# Interface changes in an antibody Fv directed at an ABM domain-containing protein

The starting design was an antibody Fv modelled against a largely helical surface of an ABM domain-containing protein from Alphaproteobacteria.

Target sequence: MANNKPKLFLFAVIQVKPEYFSAAKAALDEIIQPTLQEPGCHVFSAFVSKDRSDTLHLFECFENEDALNAHYAQDYTTSVFKKYETWLSAPVEVTKMYASSQVSWEQFHA

Starting design: VH: QVQLVQSGAEVKKPGSSVKVSCKASGYTRPSIFNSWVRQAPGQGLEYLGIIVTLVDYTNYNEKFKGRVTITADKSTSTAYMELSSLRSEDTAVYYCARDSGEDLDPSDKMAVWGQGTMVTVSS VL: DVVMTQSPLSLPVTLGQPASISCRSSQSVLDSLGNNRLYWFQQRPGQSPRRLIYKASERASGVPDRFSGSGSGTDFTLKISRVEAEDVGVYYCMQDLNGRTTFGQGTKLEIK

Modelled complex:
Amino acid sequence: MANNKPKLFLFAVIQVKPEYFSAAKAALDEIIQPTLQEPGCHVFSAFVSKDRSDTLHLFECFENEDALNAHYAQDYTTSVFKKYETWLSAPVEVTKMYASSQVSWEQFHA
Amino acid sequence: QVQLVQSGAEVKKPGSSVKVSCKASGYTRPSIFNSWVRQAPGQGLEYLGIIVTLVDYTNYNEKFKGRVTITADKSTSTAYMELSSLRSEDTAVYYCARDSGEDLDPSDKMAVWGQGTMVTVSS
Amino acid sequence: DVVMTQSPLSLPVTLGQPASISCRSSQSVLDSLGNNRLYWFQQRPGQSPRRLIYKASERASGVPDRFSGSGSGTDFTLKISRVEAEDVGVYYCMQDLNGRTTFGQGTKLEIK
């Protein structure tokens, strides 16, 4: 356990102005596949809130901080950041985490 | 009239720290990218790092890792760069730069530059 | 890290004549959308840098059309079709692919 290099997990909470929700979701959806093709990306999953019509959620996993930096530097990610600056009702809330125990994920088809 | 105004020149002793401020005015949109670049006398431009303000994420040039800290305060439209453990070779003009705020192109970086802040490190 | 190499480092030019500055990157700066993440900056004596070109060939707002950028991948050129006195200064290329920003050494343009 002490010798493992843990992967970097993120939860993101994205609160969107009501008039921009559909656009914000569409912009996020467009970057899912390019993000999943990044060498250092293991998980990039987007969710709508069950109970809040204005909220998107992300669950993400990157190899390390360098992989997250590479993701944030991508042209498609940066394009979303520029759009979101005026579309969001609050700053993005990002929680960085390590797994508390050994875990594995596989994406499944909906 | 958009502009970035930096704090004034500083004279520091080796081993101390400096914190340079960079205040934006005249913008209709907050910055997404706040970058810091320095220039030693008679030398070229050297990248220090960036803050991506939407997600409060910083990335630093490896050369300065552990000595540089970049922060931003959206309520005052001000970015800060702090460099610690100063050495004589850190004597330079320090610039802040930001995106234009008018262009959605992801390459809209370092469009507007501050006036620079001279930091002199001497015994 | 991507090394950006400019040539020449010093460029004396006669007023009204063209000027050409080369920038070579140690790795491709092409992003996933097919755009070159390559910028050119001008720094006049005693002034802050000014962005001239982004995406290798796109002029920034307010930049005269006598400035043009070209190139792809690893080899890039800044051209000034007719040098004017106000063009005196140092020109820098820069790349920002994958968030690992680096500058070239600069090219000093002087009127001879």

All structures and outcomes described here came from computation, and no affinity was measured. Residues are numbered sequentially along each chain rather than by an antibody scheme. Binder residues are marked VH or VL, and all others belong to the target.

In the starting model, VH Ile32, Val52, Leu54 and Val55 gathered around the target's Phe81, while VH Tyr57 lay against Asn69 and Tyr72. CDR-H3 surrounded Lys82, with salt bridges from VH Asp99 and Asp108. The light chain made a smaller patch at Gln74 and Asp75. Each candidate was built from, and compared with, the best design so far, termed the reference.

## 1. VH L54Y/Y57P/N59S

With L54Y/Y57P/N59S in CDR-H2, the candidate was expected to be a far weaker binder than the starting design. VH Leu54 had rested on Phe81, VH Tyr57 had covered Asn69 and Tyr72, and VH Asn59 had hydrogen-bonded to Asn69. The new complex could not be modelled reliably. Proline removes the aromatic ring and restricts the backbone, which may have disturbed the loop, but its effect could not be separated from the others.

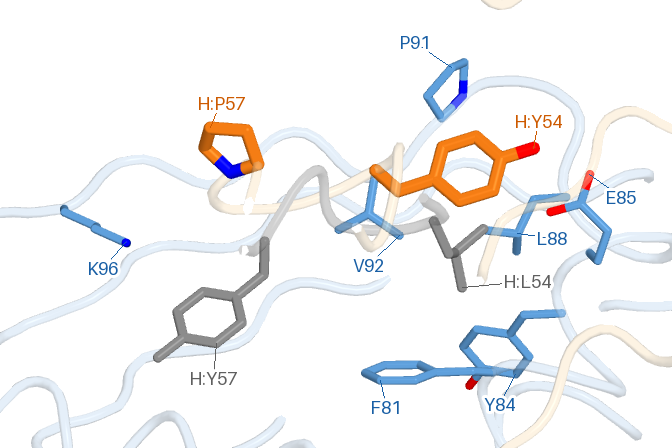
VH L54Y/Y57P laid onto the reference pose near target residues including Phe81, Tyr84 and Lys96, with old side chains gray, new ones orange and target residues blue. The close-ups each come from a single predicted structure, whose polar contacts are dashed; the discussion ignores those that don't recur across predictions.

## 2. VH F33D/L54N/V55I

A much weaker binder was predicted for F33D/L54N/V55I. In the reference, VH Phe33 lay against Thr78 and Lys82, VH Leu54 against Phe81, and VH Val55 among Tyr72, Phe81 and Val92. No dependable binding arrangement emerged for the candidate. Two of the changes put polar groups where hydrophobic side chains had met the target, and the cost of shielding them from water is a plausible explanation.

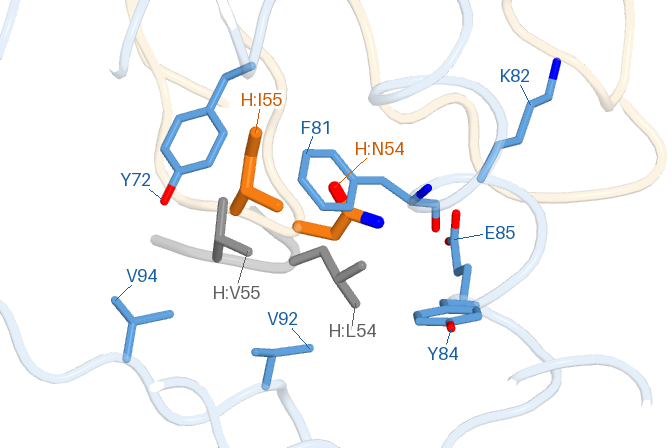
VH L54N/V55I with target residues including Tyr72, Phe81 and Val92.

## 3. VH D103S

The CDR-H3 change D103S left predicted binding essentially unaltered and was not kept. Both aspartate and serine formed a backbone hydrogen bond to Lys82, an interaction that requires no particular side chain. VL Leu33 lost its backbone hydrogen bond to Asp75 without evident cost.

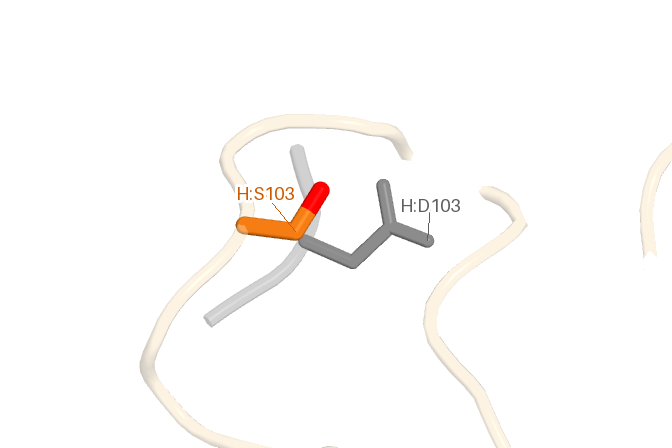
VH D103S, with no target residue near enough to be drawn.

## 4. VH D108E

The D108E candidate was expected to bind about as well as the starting design, which remained the reference. VH Asp108 had held Lys82 through both a backbone hydrogen bond and a salt bridge, whereas the longer glutamate kept only the former. The salt bridge appeared dispensable in this setting, perhaps because VH Asp99 also offered the lysine a negative charge.

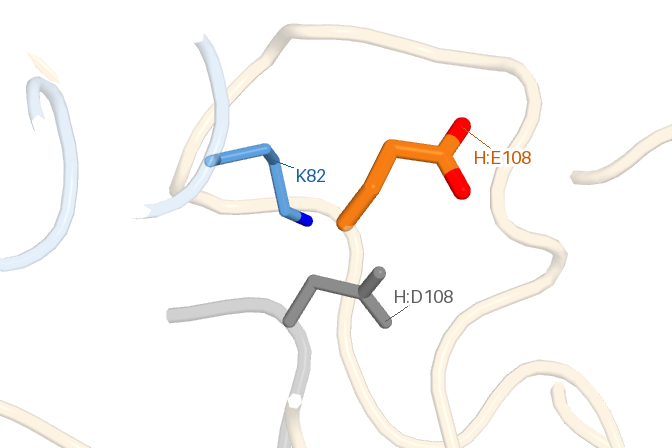
VH D108E beside the target's Lys82.

## 5. VH P30S/Y57K and VL N98M

Combining VH P30S/Y57K with VL N98M gave a candidate expected to be a far weaker binder. Previously, VH Pro30 had touched Glu85, VH Tyr57 had lain against Asn69 and Tyr72, and VL Asn98 had hydrogen-bonded to Gln74. The candidate's placement was too uncertain to assign new contacts. A flexible, positive lysine may have been a poor substitute for a ring near the target's Lys96, although either accompanying change could have contributed.

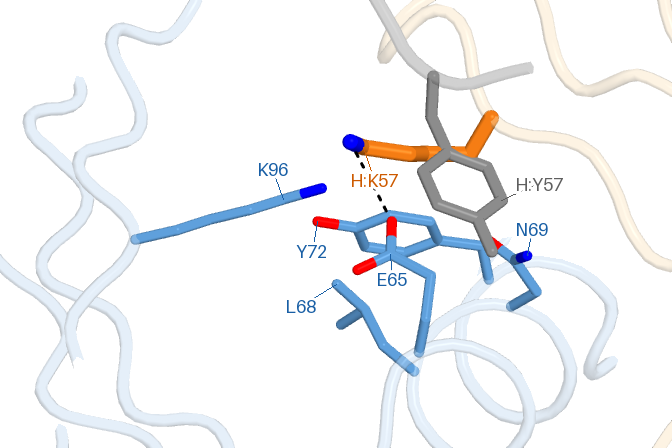
VH Y57K with the target's Glu65, Leu68, Asn69, Tyr72 and Lys96.

## 6. VH D99R/D103S and VL R100K

Combining VH D99R/D103S with VL R100K gave a candidate expected to be a stronger binder, and it became the reference. At VH position 99, the salt bridge to Lys82 gave way to arginine packing against Thr78, while VH Ser103 preserved the backbone bond to Lys82. In CDR-L3, VL Arg100 had made no consistent contact, but lysine reached Asp66 and formed a salt bridge.

Nearby, VL Arg37 gained a salt bridge to Asp75 and a hydrogen bond to the Ala73 backbone, and VL Leu33 met Tyr76. Hydrogen bonds from VL Ser32 and Leu33 to Asp75 disappeared, as did the contact between VH Phe33 and Lys82. Better pairing with the target's acidic residues may have outweighed these losses, though no single change could be credited.

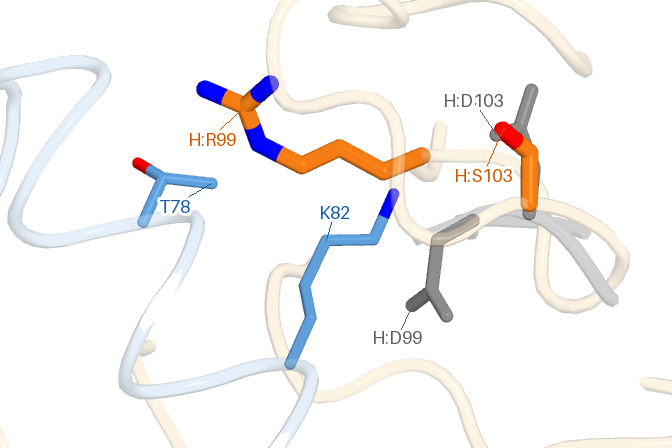
VH D99R/D103S with the target's Thr78 and Lys82.

## 7. VH Y57H

Y57H was expected to produce a stronger binder and was carried forward. In the reference, the tyrosine had rested against Leu68, Asn69 and Tyr72. Histidine maintained the packing with Leu68 and Tyr72 while hydrogen-bonding to Asn69 and Lys96. Its compact ring can both donate and accept hydrogen bonds, which probably suited this partly polar site. The gain came despite lost contacts elsewhere, including that of VH Arg99 with Thr78, and despite this arginine now lying close to the positive Lys82.

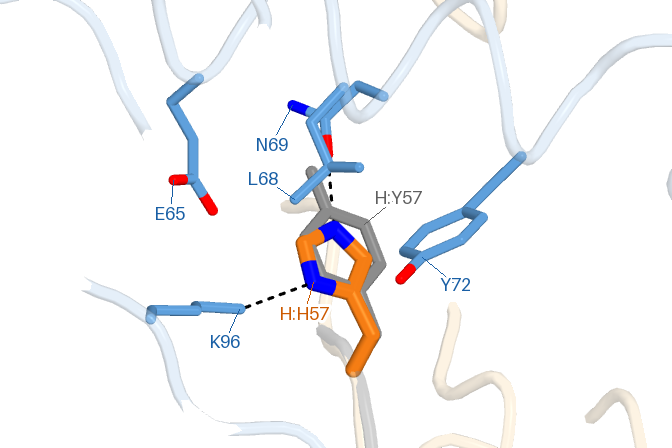
VH Y57H among the target's Glu65, Leu68, Asn69, Tyr72 and Lys96.

## 8. VH S103D

Returning to aspartate through S103D strengthened predicted binding, making this candidate the new reference. The residue's own backbone bond to Lys82 was unchanged. Around it, however, VH Asp105 gained a backbone hydrogen bond to Lys82, VH Asp108 formed a salt bridge with the same lysine, and VH Arg99 returned to Thr78. VH Ile32 lost contact with Lys82, and VL Asn98 with Gln74. Because the opposite exchange had been neutral in the starting design, the benefit was probably indirect and dependent on the surrounding loop.

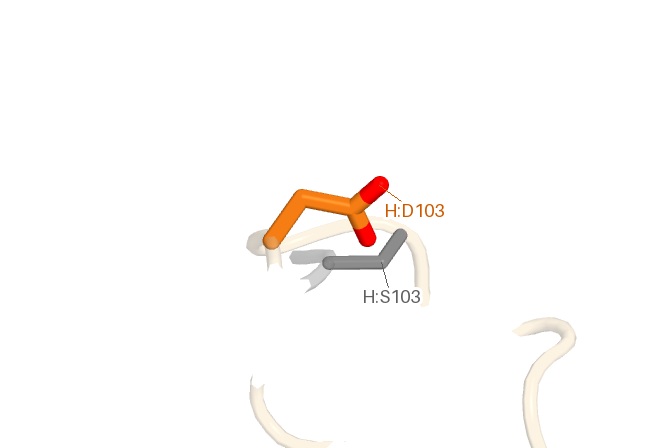
VH S103D, with no target residue within drawing distance.

## 9. VH P30K/I32Y/V55M

The P30K/I32Y/V55M candidate was expected to be a weaker binder. VH Lys30 only grazed Glu85, against which proline had packed, and VH Tyr32 failed to sustain the isoleucine's contacts with Phe81 and Glu85. VH Met55 still met Tyr72 and Phe81, exchanging Val94 for Val92. The contacts suggested a loss of close fit in CDR-H1, although the methionine could not be excluded as a cause.

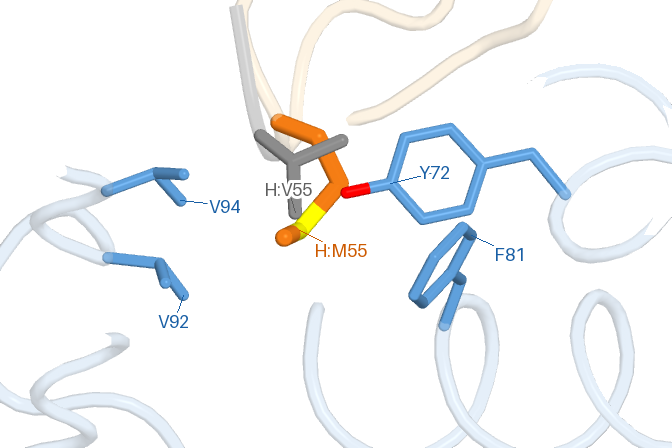
VH V55M with the target's Tyr72, Phe81, Val92 and Val94.

## 10. VH S107L

A weaker binder was predicted for S107L. Serine had scarcely reached Asp75, whereas leucine packed against it, and the light chain gained contacts with Gln74 and Asp75. However, VH Arg99 left Thr78 and VH Asp108 lost its salt bridge to Lys82. Hydrophobic bulk beside a carboxylate may have hindered its solvation and shifted CDR-H3, so that the added contact brought no net benefit.

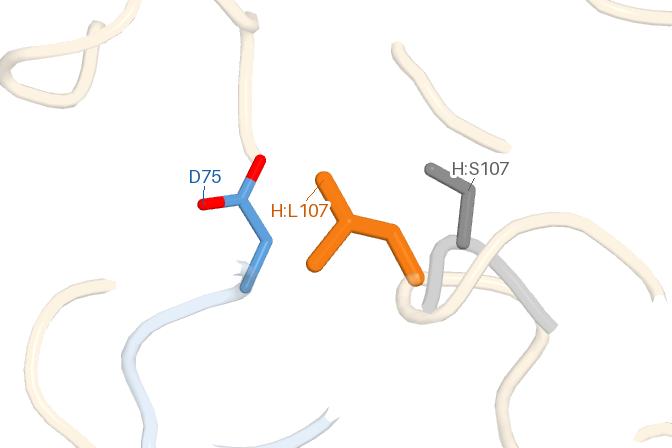
VH S107L beside the target's Asp75.

## 11. VH R99Q/D103S/P106N

Predicted binding stayed about level with R99Q/D103S/P106N, and the reference was retained. VH Gln99 gave up the arginine's packing against Thr78 and only brushed Lys82, while VH Ser103 kept the backbone bond. VH Pro106 had touched Asp75 and Thr78, and asparagine kept the first of these while adding a hydrogen bond to it. Gains and losses may have balanced, and arginine at VH position 99 was evidently not essential in this combination.

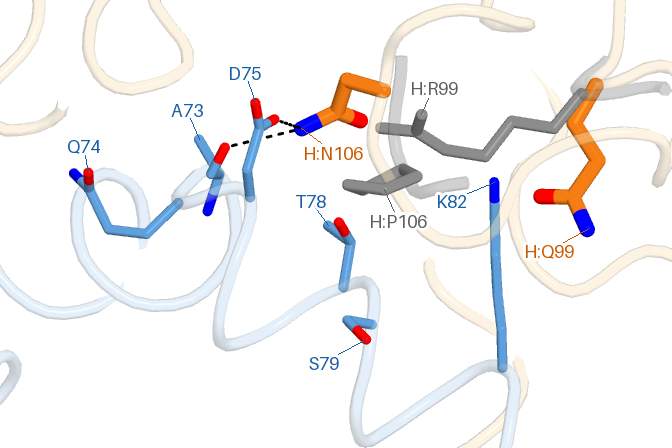
VH R99Q/P106N with target residues including Asp75, Thr78 and Lys82.

## 12. VH L104F

With L104F, the candidate was expected to be neither a stronger nor a weaker binder, and it was set aside. Phenylalanine lay against Lys82 and Lys83 just as leucine had. Elsewhere, VH Ile32 gained contact with Lys82 and VH Arg29 lost a salt bridge to Glu85. The flexible lysines presumably offered no pocket that would reward a larger ring.

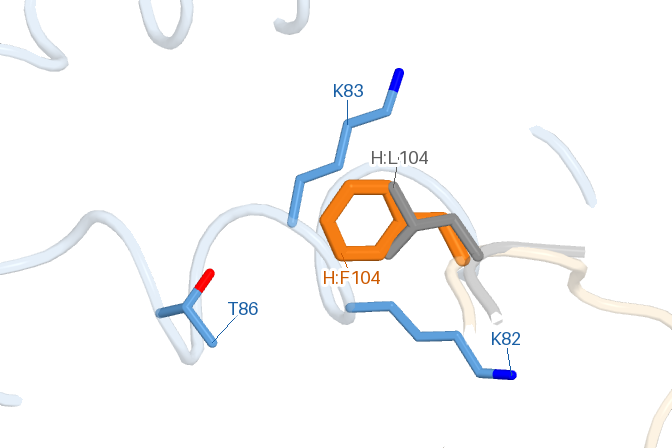
VH L104F with the target's Lys82, Lys83 and Thr86.

## 13. VH F33Y/V55Y/D105E

The changes F33Y/V55Y/D105E were expected to yield a weaker binder. VH Tyr33 preserved the packing against Thr78 and Phe81 and added a hydrogen bond to Thr78. VH Tyr55 reached Val92 as well as the valine's partners, Tyr72, Phe81 and Val94, and VH Glu105 kept the backbone bond to Lys82. These contacts did not explain the decline. Crowding or burial of a hydroxyl in the hydrophobic patch remained possibilities.

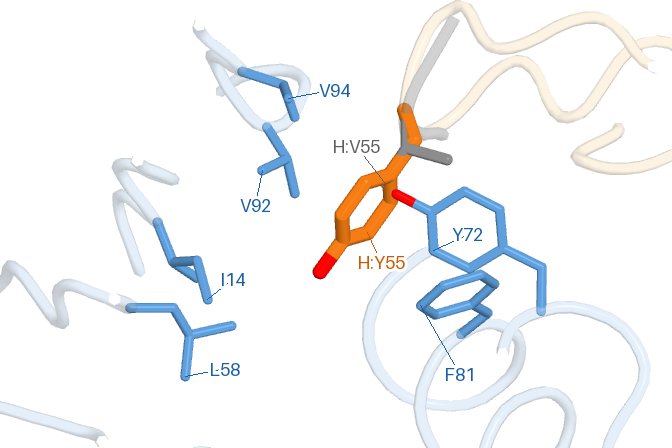
VH V55Y amid target residues including Tyr72, Phe81, Val92 and Val94.

## 14. VH H57R

The H57R candidate was expected to be a far weaker binder. Like histidine, arginine contacted Leu68 and Tyr72 and hydrogen-bonded to Asn69, and it also formed a salt bridge with Glu65 and a hydrogen bond to that residue's backbone. Yet the hydrogen bond to Lys96 was replaced by a close approach of two positive charges. Repulsion was a likely cause, consistent with the earlier candidate carrying lysine here. Losses elsewhere, of VH Val55 packing against Val94 and the salt bridge from VH Arg29 to Glu85, may have added to it.

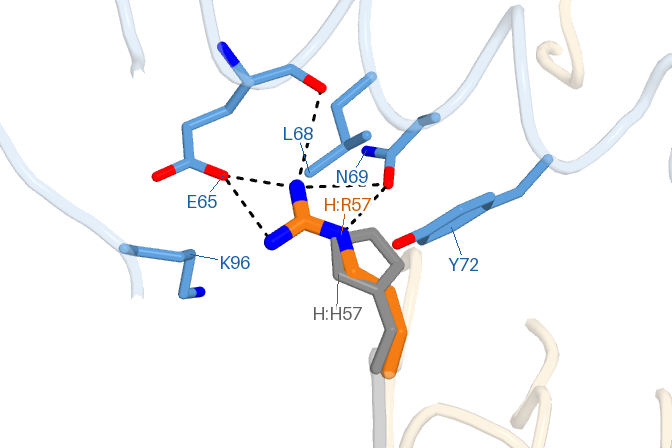
VH H57R with the target's Glu65, Leu68, Asn69, Tyr72 and Lys96.

## 15. VH L104D

L104D made little difference to expected binding and was not adopted. The leucine's packing against Lys82 and Lys83 dwindled to a glancing contact between aspartate and Lys82, while VH Ile32 gained contact with that lysine. Since both an aromatic and a small acidic side chain were tolerated, packing at this position probably contributed little.

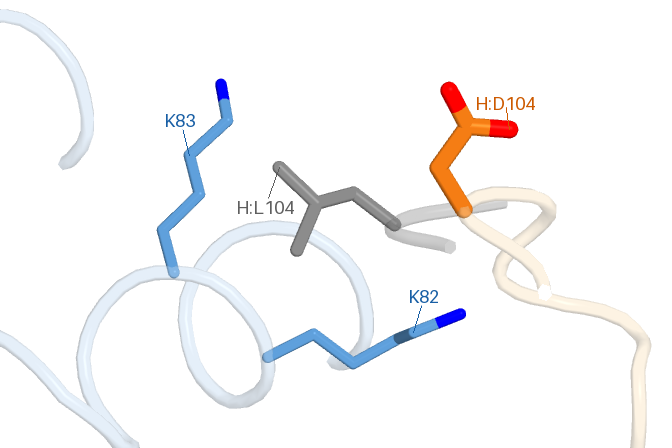
VH L104D beside the target's Lys82 and Lys83.

## The preferred design and its interface

The best design overall was candidate 8, which differed from the start by VH Y57H/D99R and VL R100K. It was expected to be a far stronger binder than the starting design, and its interface was modelled with confidence.

Final design: VH: QVQLVQSGAEVKKPGSSVKVSCKASGYTRPSIFNSWVRQAPGQGLEYLGIIVTLVDHTNYNEKFKGRVTITADKSTSTAYMELSSLRSEDTAVYYCARRSGEDLDPSDKMAVWGQGTMVTVSS VL: DVVMTQSPLSLPVTLGQPASISCRSSQSVLDSLGNNRLYWFQQRPGQSPRRLIYKASERASGVPDRFSGSGSGTDFTLKISRVEAEDVGVYYCMQDLNGKTTFGQGTKLEIK

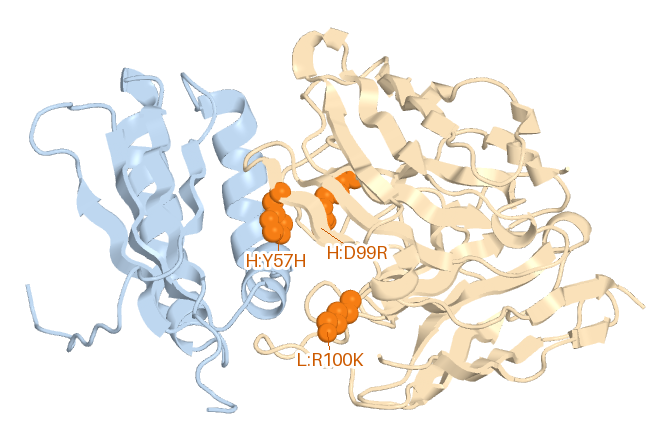
The whole final complex, with the target pale blue, the binder pale orange and the side chains of VH Y57H/D99R and VL R100K as orange spheres.

The predictions favored a hydrophobic cluster around the target's Phe81, supplied by VH Ile32, Phe33, Val52, Leu54 and Val55. Candidates that made this cluster more polar or bulkier fared worse, although each carried several changes. The clearest individual preference was at VH position 57, where histidine combined packing against Leu68 and Tyr72 with hydrogen bonds to Asn69 and Lys96. Arginine there was strongly disfavored, as were combinations containing lysine or proline.

Around Lys82, the predictions favored a CDR-H3 offering backbone hydrogen bonds from VH Asp103 and Asp105 and a salt bridge from VH Asp108. VH position 104 accepted very different side chains, whereas VH position 107 was better served by a small serine than by leucine. On the light-chain side, the favored design paired VL Arg37 and Lys100 with the target's Asp75 and Asp66. Overall, the models called for close hydrophobic packing at Phe81 and complementary charges around it, while avoiding positive charge beside Lys96 and added hydrophobic bulk from CDR-H3 against Asp75.